# Tuning a minibinder against a Marinomonas acetyltransferase

The target is a GCN5-related N-acetyltransferase from Marinomonas.

Target sequence: MTPILRTTELIDIDKITALNCMSNPFPWSDRLIKESILNRVSWVLESTSNDSDDGKVVAWLVASSICGQSELELVLVDKAERRKGYAESLLLVWKQWALEHQHDELQLEVRESNNGAIRLYKKMGFEEVGRRKNYYTNDSGKEAACLMSLFLK

Starting binder: MSLRFEEYGGSVKEFLRDQLENLREAAERGDRIGRMLVGRFAPLVERAPEDESIEEKIAYLEEALEAVKGMSFSAERDIIQAIEELEAQL

The predicted pose of the binder on its target:
């Protein structure tokens, strides 16, 4: 069953909180989720059930929009729903939205060790523009953040 | 997970100094938000108190948060997480 891609609504808070709790290895606080839904642009992929009025949010992307720049704040996919292209679908909607709203740059930060995400971002046209040494913690100590930008004409 | 507030030895000033350095690096790369915020944020770092209660640290971080709110998500996220880390100690 193909999930529905749509803009996030306030009624999605509980479903996004559940997704965050179950599938984010570094869960955001409820405060950060709520403020992001209220003050950011975001999209959900919602699965539907024939037996229920309640859909499940299986993926969420949230980004800022300031002065023609948009920064990816989080992309989450339900652990059980991964490898179905959901992250890429949300990223493409974000890129299209940014183009339609006169943005000239997309930005993100990613762990230098997250080669899968980095490959996806490069496939979309992101390029590395910098690094923040020792920005993230991991089991072995600390690692850098890779800073990436996609310049939109 | 980004660096926790405790990595700065409980120092609001050291934590905010690192945030300022991130903004300076962004400004050097030509980032418009970094350019706009460095001048506004630098005085907050310089004024940051050195010895304060947990409640005073939270209050100062809330002030710093207002300076970046709606402008720099990474700074906003990191400051919110620092506040929540400190609130958990109350």
């Amino acid at each position: 069953m193909t999930p529905i891609l749509r803009t996030t609504e306030l009624i999605d808070i509980d479903k996004i909180t559940a997704l965050n709790c179950m599938s984010n290895p570094f869960p955001w606080s409820d405060r950060l989720i709520k403020e992001s839904i209220l003050n950011r642009v975001s999209w959900v992929l919602e699965s539907t059930s024939n037996d229920s009025d309640d859909g499940k949010v299986v993926a969420w992307l949230v980004a800022s929009s300031i002065c023609g720049q948009s920064e990816l704040e989080l992309v989450l996919v339900d652990k059980a729903e991964r490898r179905k292209g959901y992250a890429e679908s949300l990223l493409l909607v974000w890129k299209q939205w940014a183009l339609e709203h006169q943005h000239d740059e997309l930005q993100l930060e990613v762990r230098e060790s997250n080669n899968g995400a980095i490959r996806l971002y490069k496939k979309m046209g992101f390029e590395e523009v910098g690094r923040r040494k020792n920005y993230y913690t991991n089991d072995s100590g600390k690692e850098a953040a890779c800073l990436m930008s996609l310049f939109l004409k | 997970m980004s660096l926790r507030f405790e990595e700065y030895g409980g120092s609001v000033k050291e934590f905010l100094r690192d945030q300022l350095e991130n903004l300076r690096e962004a400004a050097e790369r030509g980032d418009r938000i970094g350019r706009m915020l460095v001048g506004r944020f630098a005085p907050l770092v310089e004024r940051a108190p050195e010895d304060e209660s947990i409640e005073e640290k939270i209050a100062y971080l809330e002030e710093a948060l207002e300076a970046v709110k709606g402008m720099s998500f990474s700074a906003e996220r990191d400051i919110i997480q620092a506040i929540e880390e400190l609130e958990a100690q109350l």

All structures here are computer models, and every binding effect is predicted from them rather than measured.

## 1. Arg29Asp, Glu62Leu and Phe73Leu

Does this variant make the binder less sticky toward the target?

Result: Yes, much less sticky, the model predicts. In the starting binder, loop residue Phe73 rests against target Trp28, Leu32 and Glu73, while Glu62 forms a salt bridge with target Arg31. Removing these may outweigh any relief from the repulsion between Arg29 and target Arg132, but the variant cannot be placed reliably enough to tell.

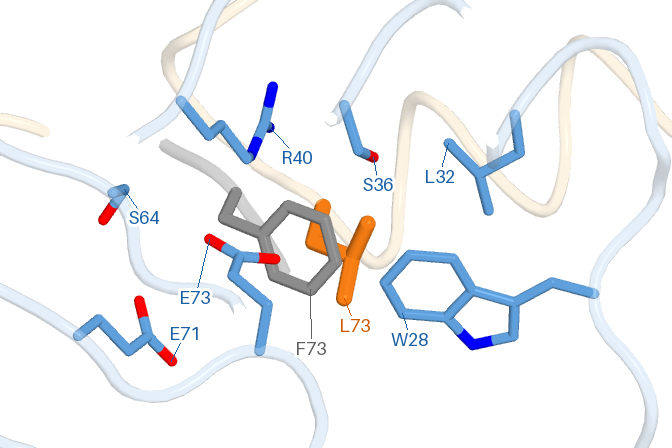
Phe73Leu near target Trp28, Leu32 and Glu73, with the old side chain gray, the new one orange and target residues blue. Each close-up shows one of several predicted models, with close polar atoms joined by dashes; the text goes by what most predictions agree on, which may be fewer bonds.

## 2. Ser2Trp, Leu3Ser and Ile80Glu

Do these mutations give better affinity than the incumbent, still the starting design?

Result: No, predicted affinity is poorer. Near the binder's N-terminus, Ser2 lies against target Tyr135 and Leu3 against target Lys142. Ile80, in helix 5, grazes target Glu35, where a glutamate could be repelled. The variant's placement is uncertain, so the cause stays open.

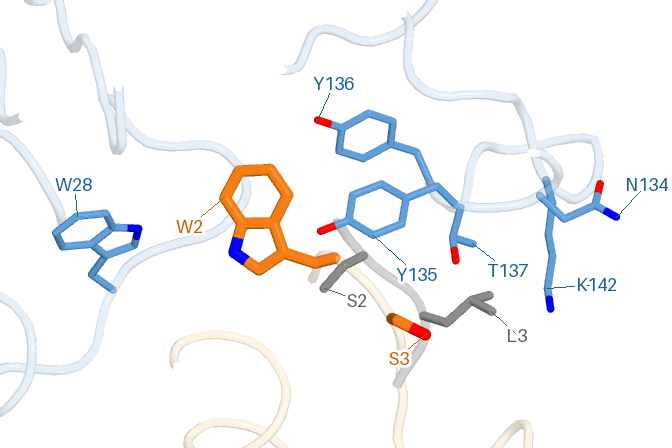
Ser2Trp and Leu3Ser near target Tyr135 and Lys142.

## 3. Glu7His and Phe73Tyr

Is this pair a help, a hindrance or neither for binding?

Result: A predicted help, and the variant becomes the incumbent. In helix 1, His7 trades a salt bridge with target Lys142 for a hydrogen bond and close packing. Tyr73 settles among target Asn39, Arg40, Ser64 and Ile66, hydrogen bonding to the Asn39 backbone, something phenylalanine's side chain cannot do. Either mutation could account for the gain.

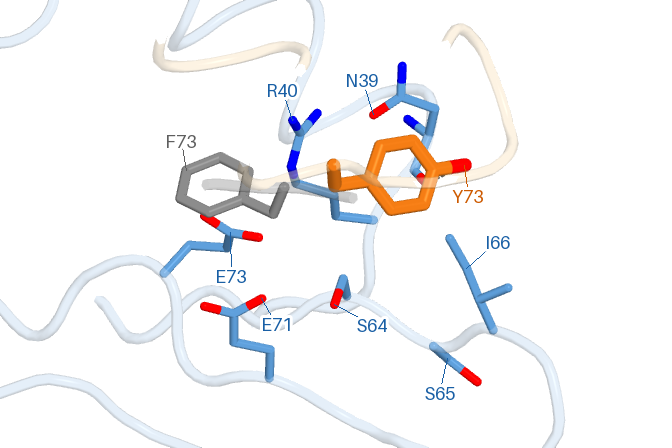
Phe73Tyr among target Asn39, Arg40, Ser64 and Ile66.

## 4. His7Gln

With glutamine here, does the binder lose stickiness?

Result: Yes, it is predicted to be less sticky. Gln7 still touches target Lys142, but its hydrogen bond goes to the backbone of target Asn134. Binder Ser2 and Leu3 also lose contacts with target Tyr135. Histidine's compact ring may simply fit this loop better than a flexible amide.

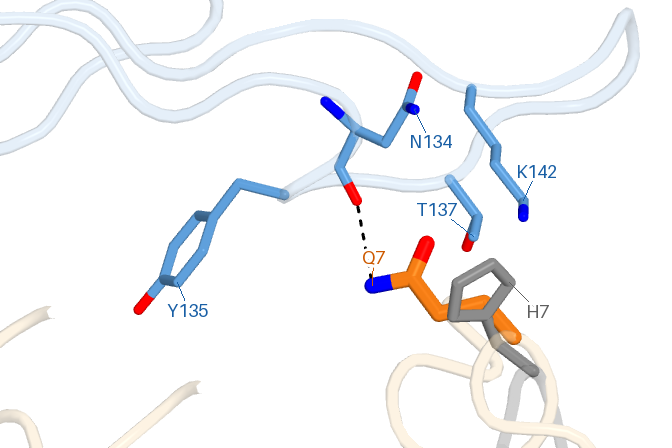
His7Gln beside target Asn134 and Lys142.

## 5. Glu25Tyr and Tyr73Pro

Does this variant beat the incumbent's affinity?

Result: No, its computed affinity is far poorer. Pro73 keeps contact with target Arg40 and Ser64 but loses target Asn39 and Ile66. Tyr25, in helix 2, only skims the surface. The binder shifts, and its Asp31 and Arg32 lose their hydrogen bonds to target Gln69. Proline's rigid backbone may be disturbing the loop, though it is not tested alone.

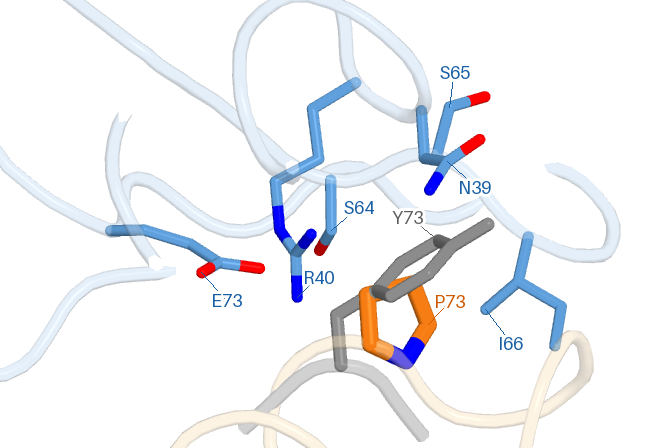
Tyr73Pro near target Asn39, Arg40, Ser64 and Ile66.

## 6. Ser2Leu and Arg32Ser

What is the verdict here: help, hindrance or neither?

Result: A major hindrance in the model, which finds no dependable binding position. In the incumbent, Arg32 in helix 3 hydrogen bonds to the backbone of target Cys67, lies along target Gln69 and pairs with target Asp104. Serine has neither that reach nor that charge, a plausible explanation, although Leu2 may also sit badly by target Tyr135.

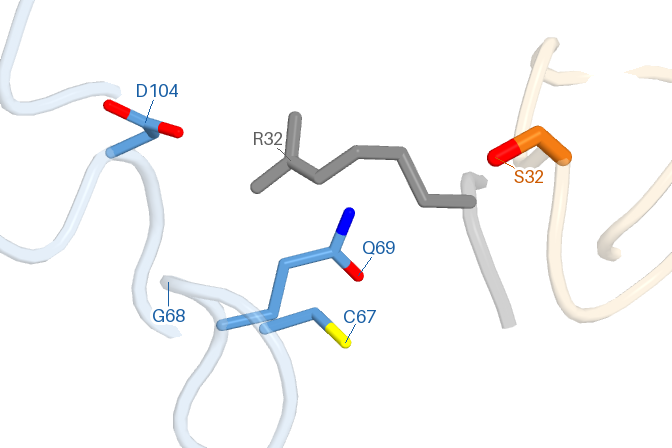
Arg32Ser near target Cys67, Gln69 and Asp104.

## 7. Gln19Glu

Does this mutation leave the binder less sticky?

Result: No, it is predicted to be stickier, and this variant is the new incumbent. Gln19, in helix 2, has no lasting contact with the target, whereas Glu19 forms a salt bridge with target Arg132. The added charge probably contributes, though binder His7 also switches its hydrogen bonding from target Lys142 to target Asn134 and Thr137.

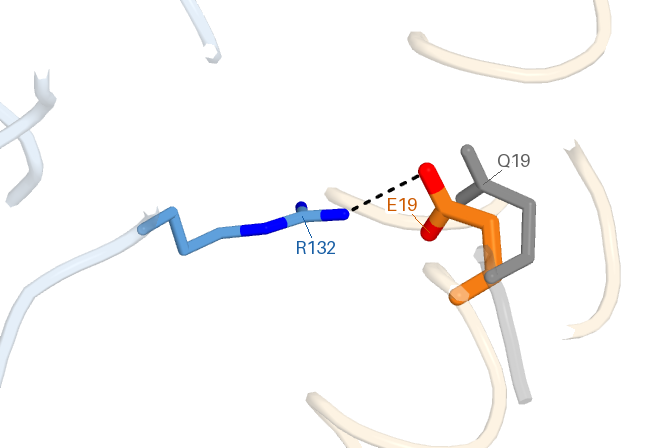
Gln19Glu beside target Arg132.

## 8. Ile33Thr and Arg77Lys

Do these mutations improve on the incumbent's affinity?

Result: No, predicted affinity falls sharply. In helix 3, the smaller, polar Thr33 largely gives up isoleucine's packing against target Ile66. In helix 5, Lys77 still lies against target Trp28 and Leu32, but loses arginine's salt bridges to target Glu73 and Glu109 and its hydrogen bond to target Tyr135. Charge alone seems unable to replace arginine's broad bonding tip, though either mutation could drive the drop.

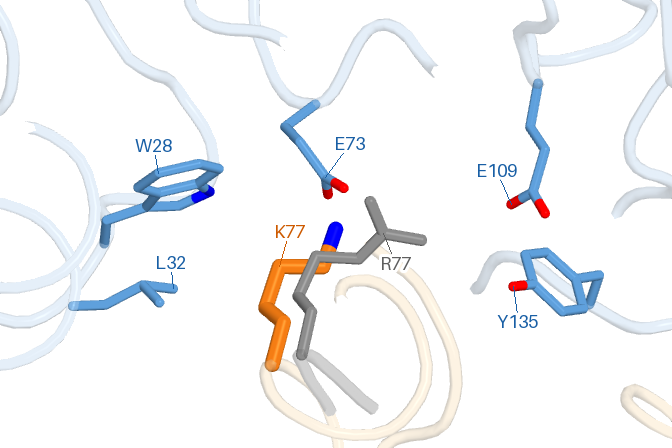
Arg77Lys near target Trp28, Leu32, Glu73, Glu109 and Tyr135.

## 9. Arg29Ala, Gln81Met and Ile83Ala

Does this trio help binding, hinder it or do neither?

Result: It is predicted to hinder binding greatly. In the incumbent, Arg29 leans on target Val129, Gln81 meets target Leu32, and Ile83 just brushes target Arg31. The alanines remove bulk and might loosen the binder's own fold, but without a trustworthy bound structure that remains a guess.

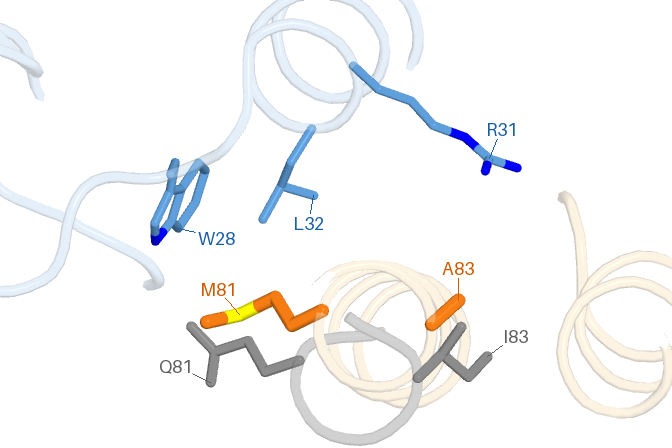
Gln81Met and Ile83Ala near target Trp28, Arg31 and Leu32.

## 10. Met1Ile, Tyr73Asn and Asp78Ile

Is the binder less sticky with these mutations?

Result: No, the model makes it stickier, and all three carry forward. Ile1 packs against target Phe26, which methionine only grazes. Asn73 touches target Ile66 and hydrogen bonds through its backbone to target Arg40, while binder Met71 and Ser72 gain contact with target Ile66 and Asn39 respectively. Ile78 gives up aspartate's bonds to target Arg132 and Tyr135. Better packing elsewhere may outweigh that loss, but no mutation can be credited alone.

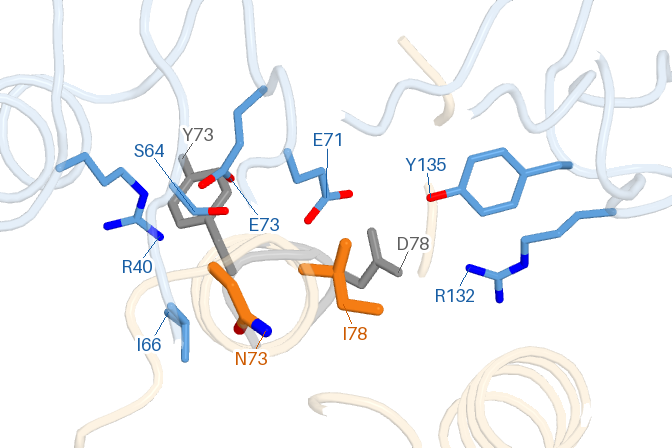
Tyr73Asn and Asp78Ile with target Arg40, Ile66, Arg132 and Tyr135.

## 11. Ile1Met, Arg4Glu and Met71Pro

Does this variant have better affinity than the new incumbent?

Result: No, far poorer by prediction. Met1 again only grazes target Phe26, and Glu4, in helix 1, adds just faint contact with target Tyr135 and Tyr136. Pro71 still touches target Ile66, but binder Ser72 and Asn73 lose their packing, suggesting that proline may distort this loop.

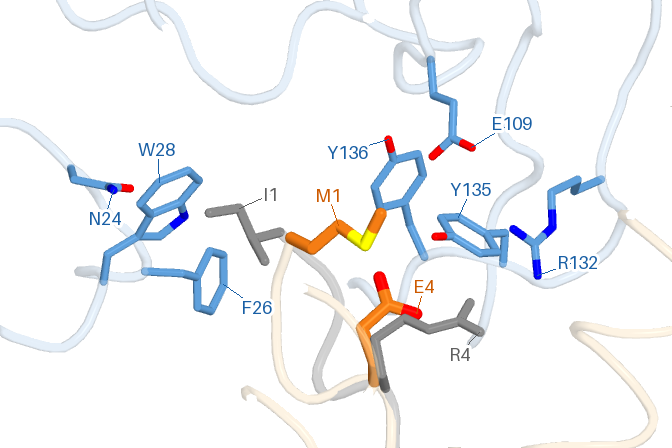
Ile1Met and Arg4Glu near target Phe26, Tyr135 and Tyr136.

## 12. Glu25Leu and Asp31Val

Are these mutations a help, a hindrance or neither?

Result: A large predicted hindrance. Loop residue Asp31 hydrogen bonds to target Gln69 and Gln107, which valine's hydrocarbon side chain cannot do. Position 25 has little contact before or after, so Asp31Val is the likelier cause. The binder's loop at 71–73 also loses packing.

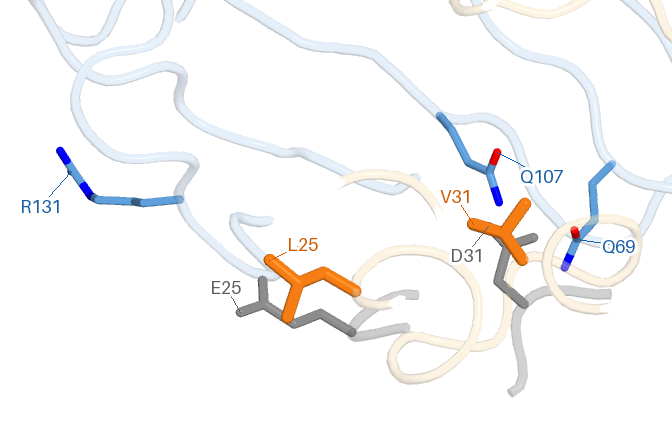
Asp31Val and Glu25Leu with target Gln69, Gln107 and Arg131.

## 13. Glu19Leu

Does leucine here make the binder less sticky?

Result: No, it is predicted to be about equally sticky, and the incumbent stays. The salt bridge to target Arg132 disappears, while the binder's N-terminus gains backbone hydrogen bonds to target Glu71, Glu109 and Tyr135. These may compensate. Either way, the bridge looks dispensable, and charge cannot be the whole story at position 19.

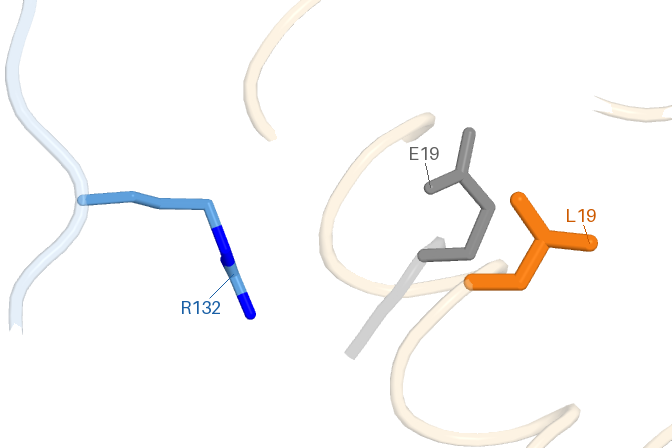
Glu19Leu beside target Arg132.

## 14. Asp31Gln and Glu84Met

Does this pair raise affinity above the incumbent's?

Result: No, modelled affinity is much poorer, with no reliable placement. Glutamine can hydrogen bond, but is longer than Asp31 and uncharged, so it may fit target Gln69 and Gln107 poorly. In helix 5, methionine is ill suited to replace Glu84's hydrogen bond to target Ser29. The two effects cannot be separated.

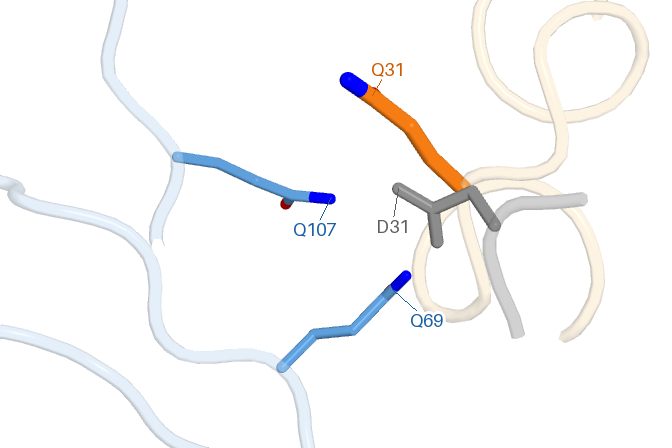
Asp31Gln near target Gln69 and Gln107.

## 15. Asn73Asp

Is this swap a help, a hindrance or neither?

Result: A severe hindrance, according to the prediction. Asp73 keeps the backbone hydrogen bond to target Arg40, but brings a negative charge close to target Glu73. Its neighbors Met71, Ser72 and Ser74 lose contacts with target Ile66, Asn39 and Glu71 respectively. Because asparagine and aspartate are nearly the same shape, repulsion is the likely cause.

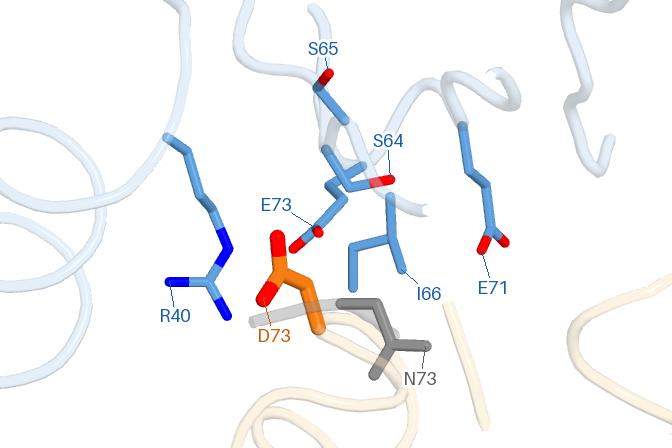
Asn73Asp near target Arg40, Ile66, Glu71 and Glu73.

## The final design

The best design is variant 10, carrying Met1Ile, Glu7His, Gln19Glu, Phe73Asn and Asp78Ile. It is predicted to bind far better than the start, with a confidently modelled interface.

Final binder: ISLRFEHYGGSVKEFLRDELENLREAAERGDRIGRMLVGRFAPLVERAPEDESIEEKIAYLEEALEAVKGMSNSAERIIIQAIEELEAQL

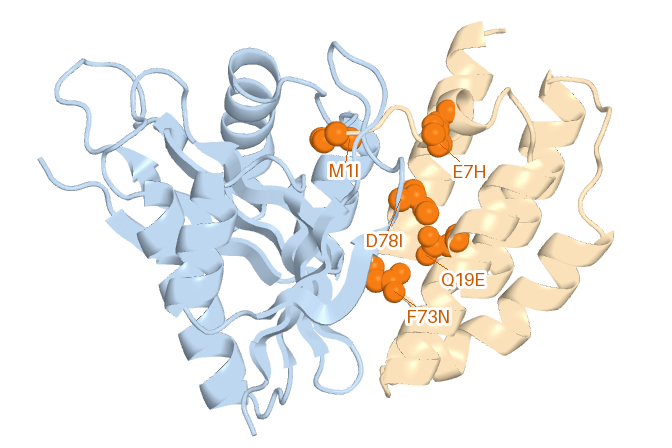
The final complex, with the target pale blue, the binder pale orange and side chains that differ from the start as orange spheres.

## What this target wants

The predictions favor a polar network around target Gln69, with binder Asp31 also reaching target Gln107 and binder Arg32 reaching target Asp104. Beside it, hydrophobic Ile33, Met36 and Met71 cover target Ile66 and Cys67. Binder Arg77 combines packing against target Trp28 and Leu32 with a salt bridge to target Glu73. Support for these residues comes from modelled contacts and combined mutations.

Single mutations give firmer guidance: neutral asparagine over aspartate at binder position 73, histidine over glutamine at 7, and glutamate over glutamine at 19, where leucine does about as well. Isoleucine at position 1 appears to suit target Phe26.

Above all, the predictions argue against a negative charge at binder position 73. More tentatively, they disfavor proline at 71 or 73, replacing Asp31, and shortening Arg32, Ile33 or Arg77.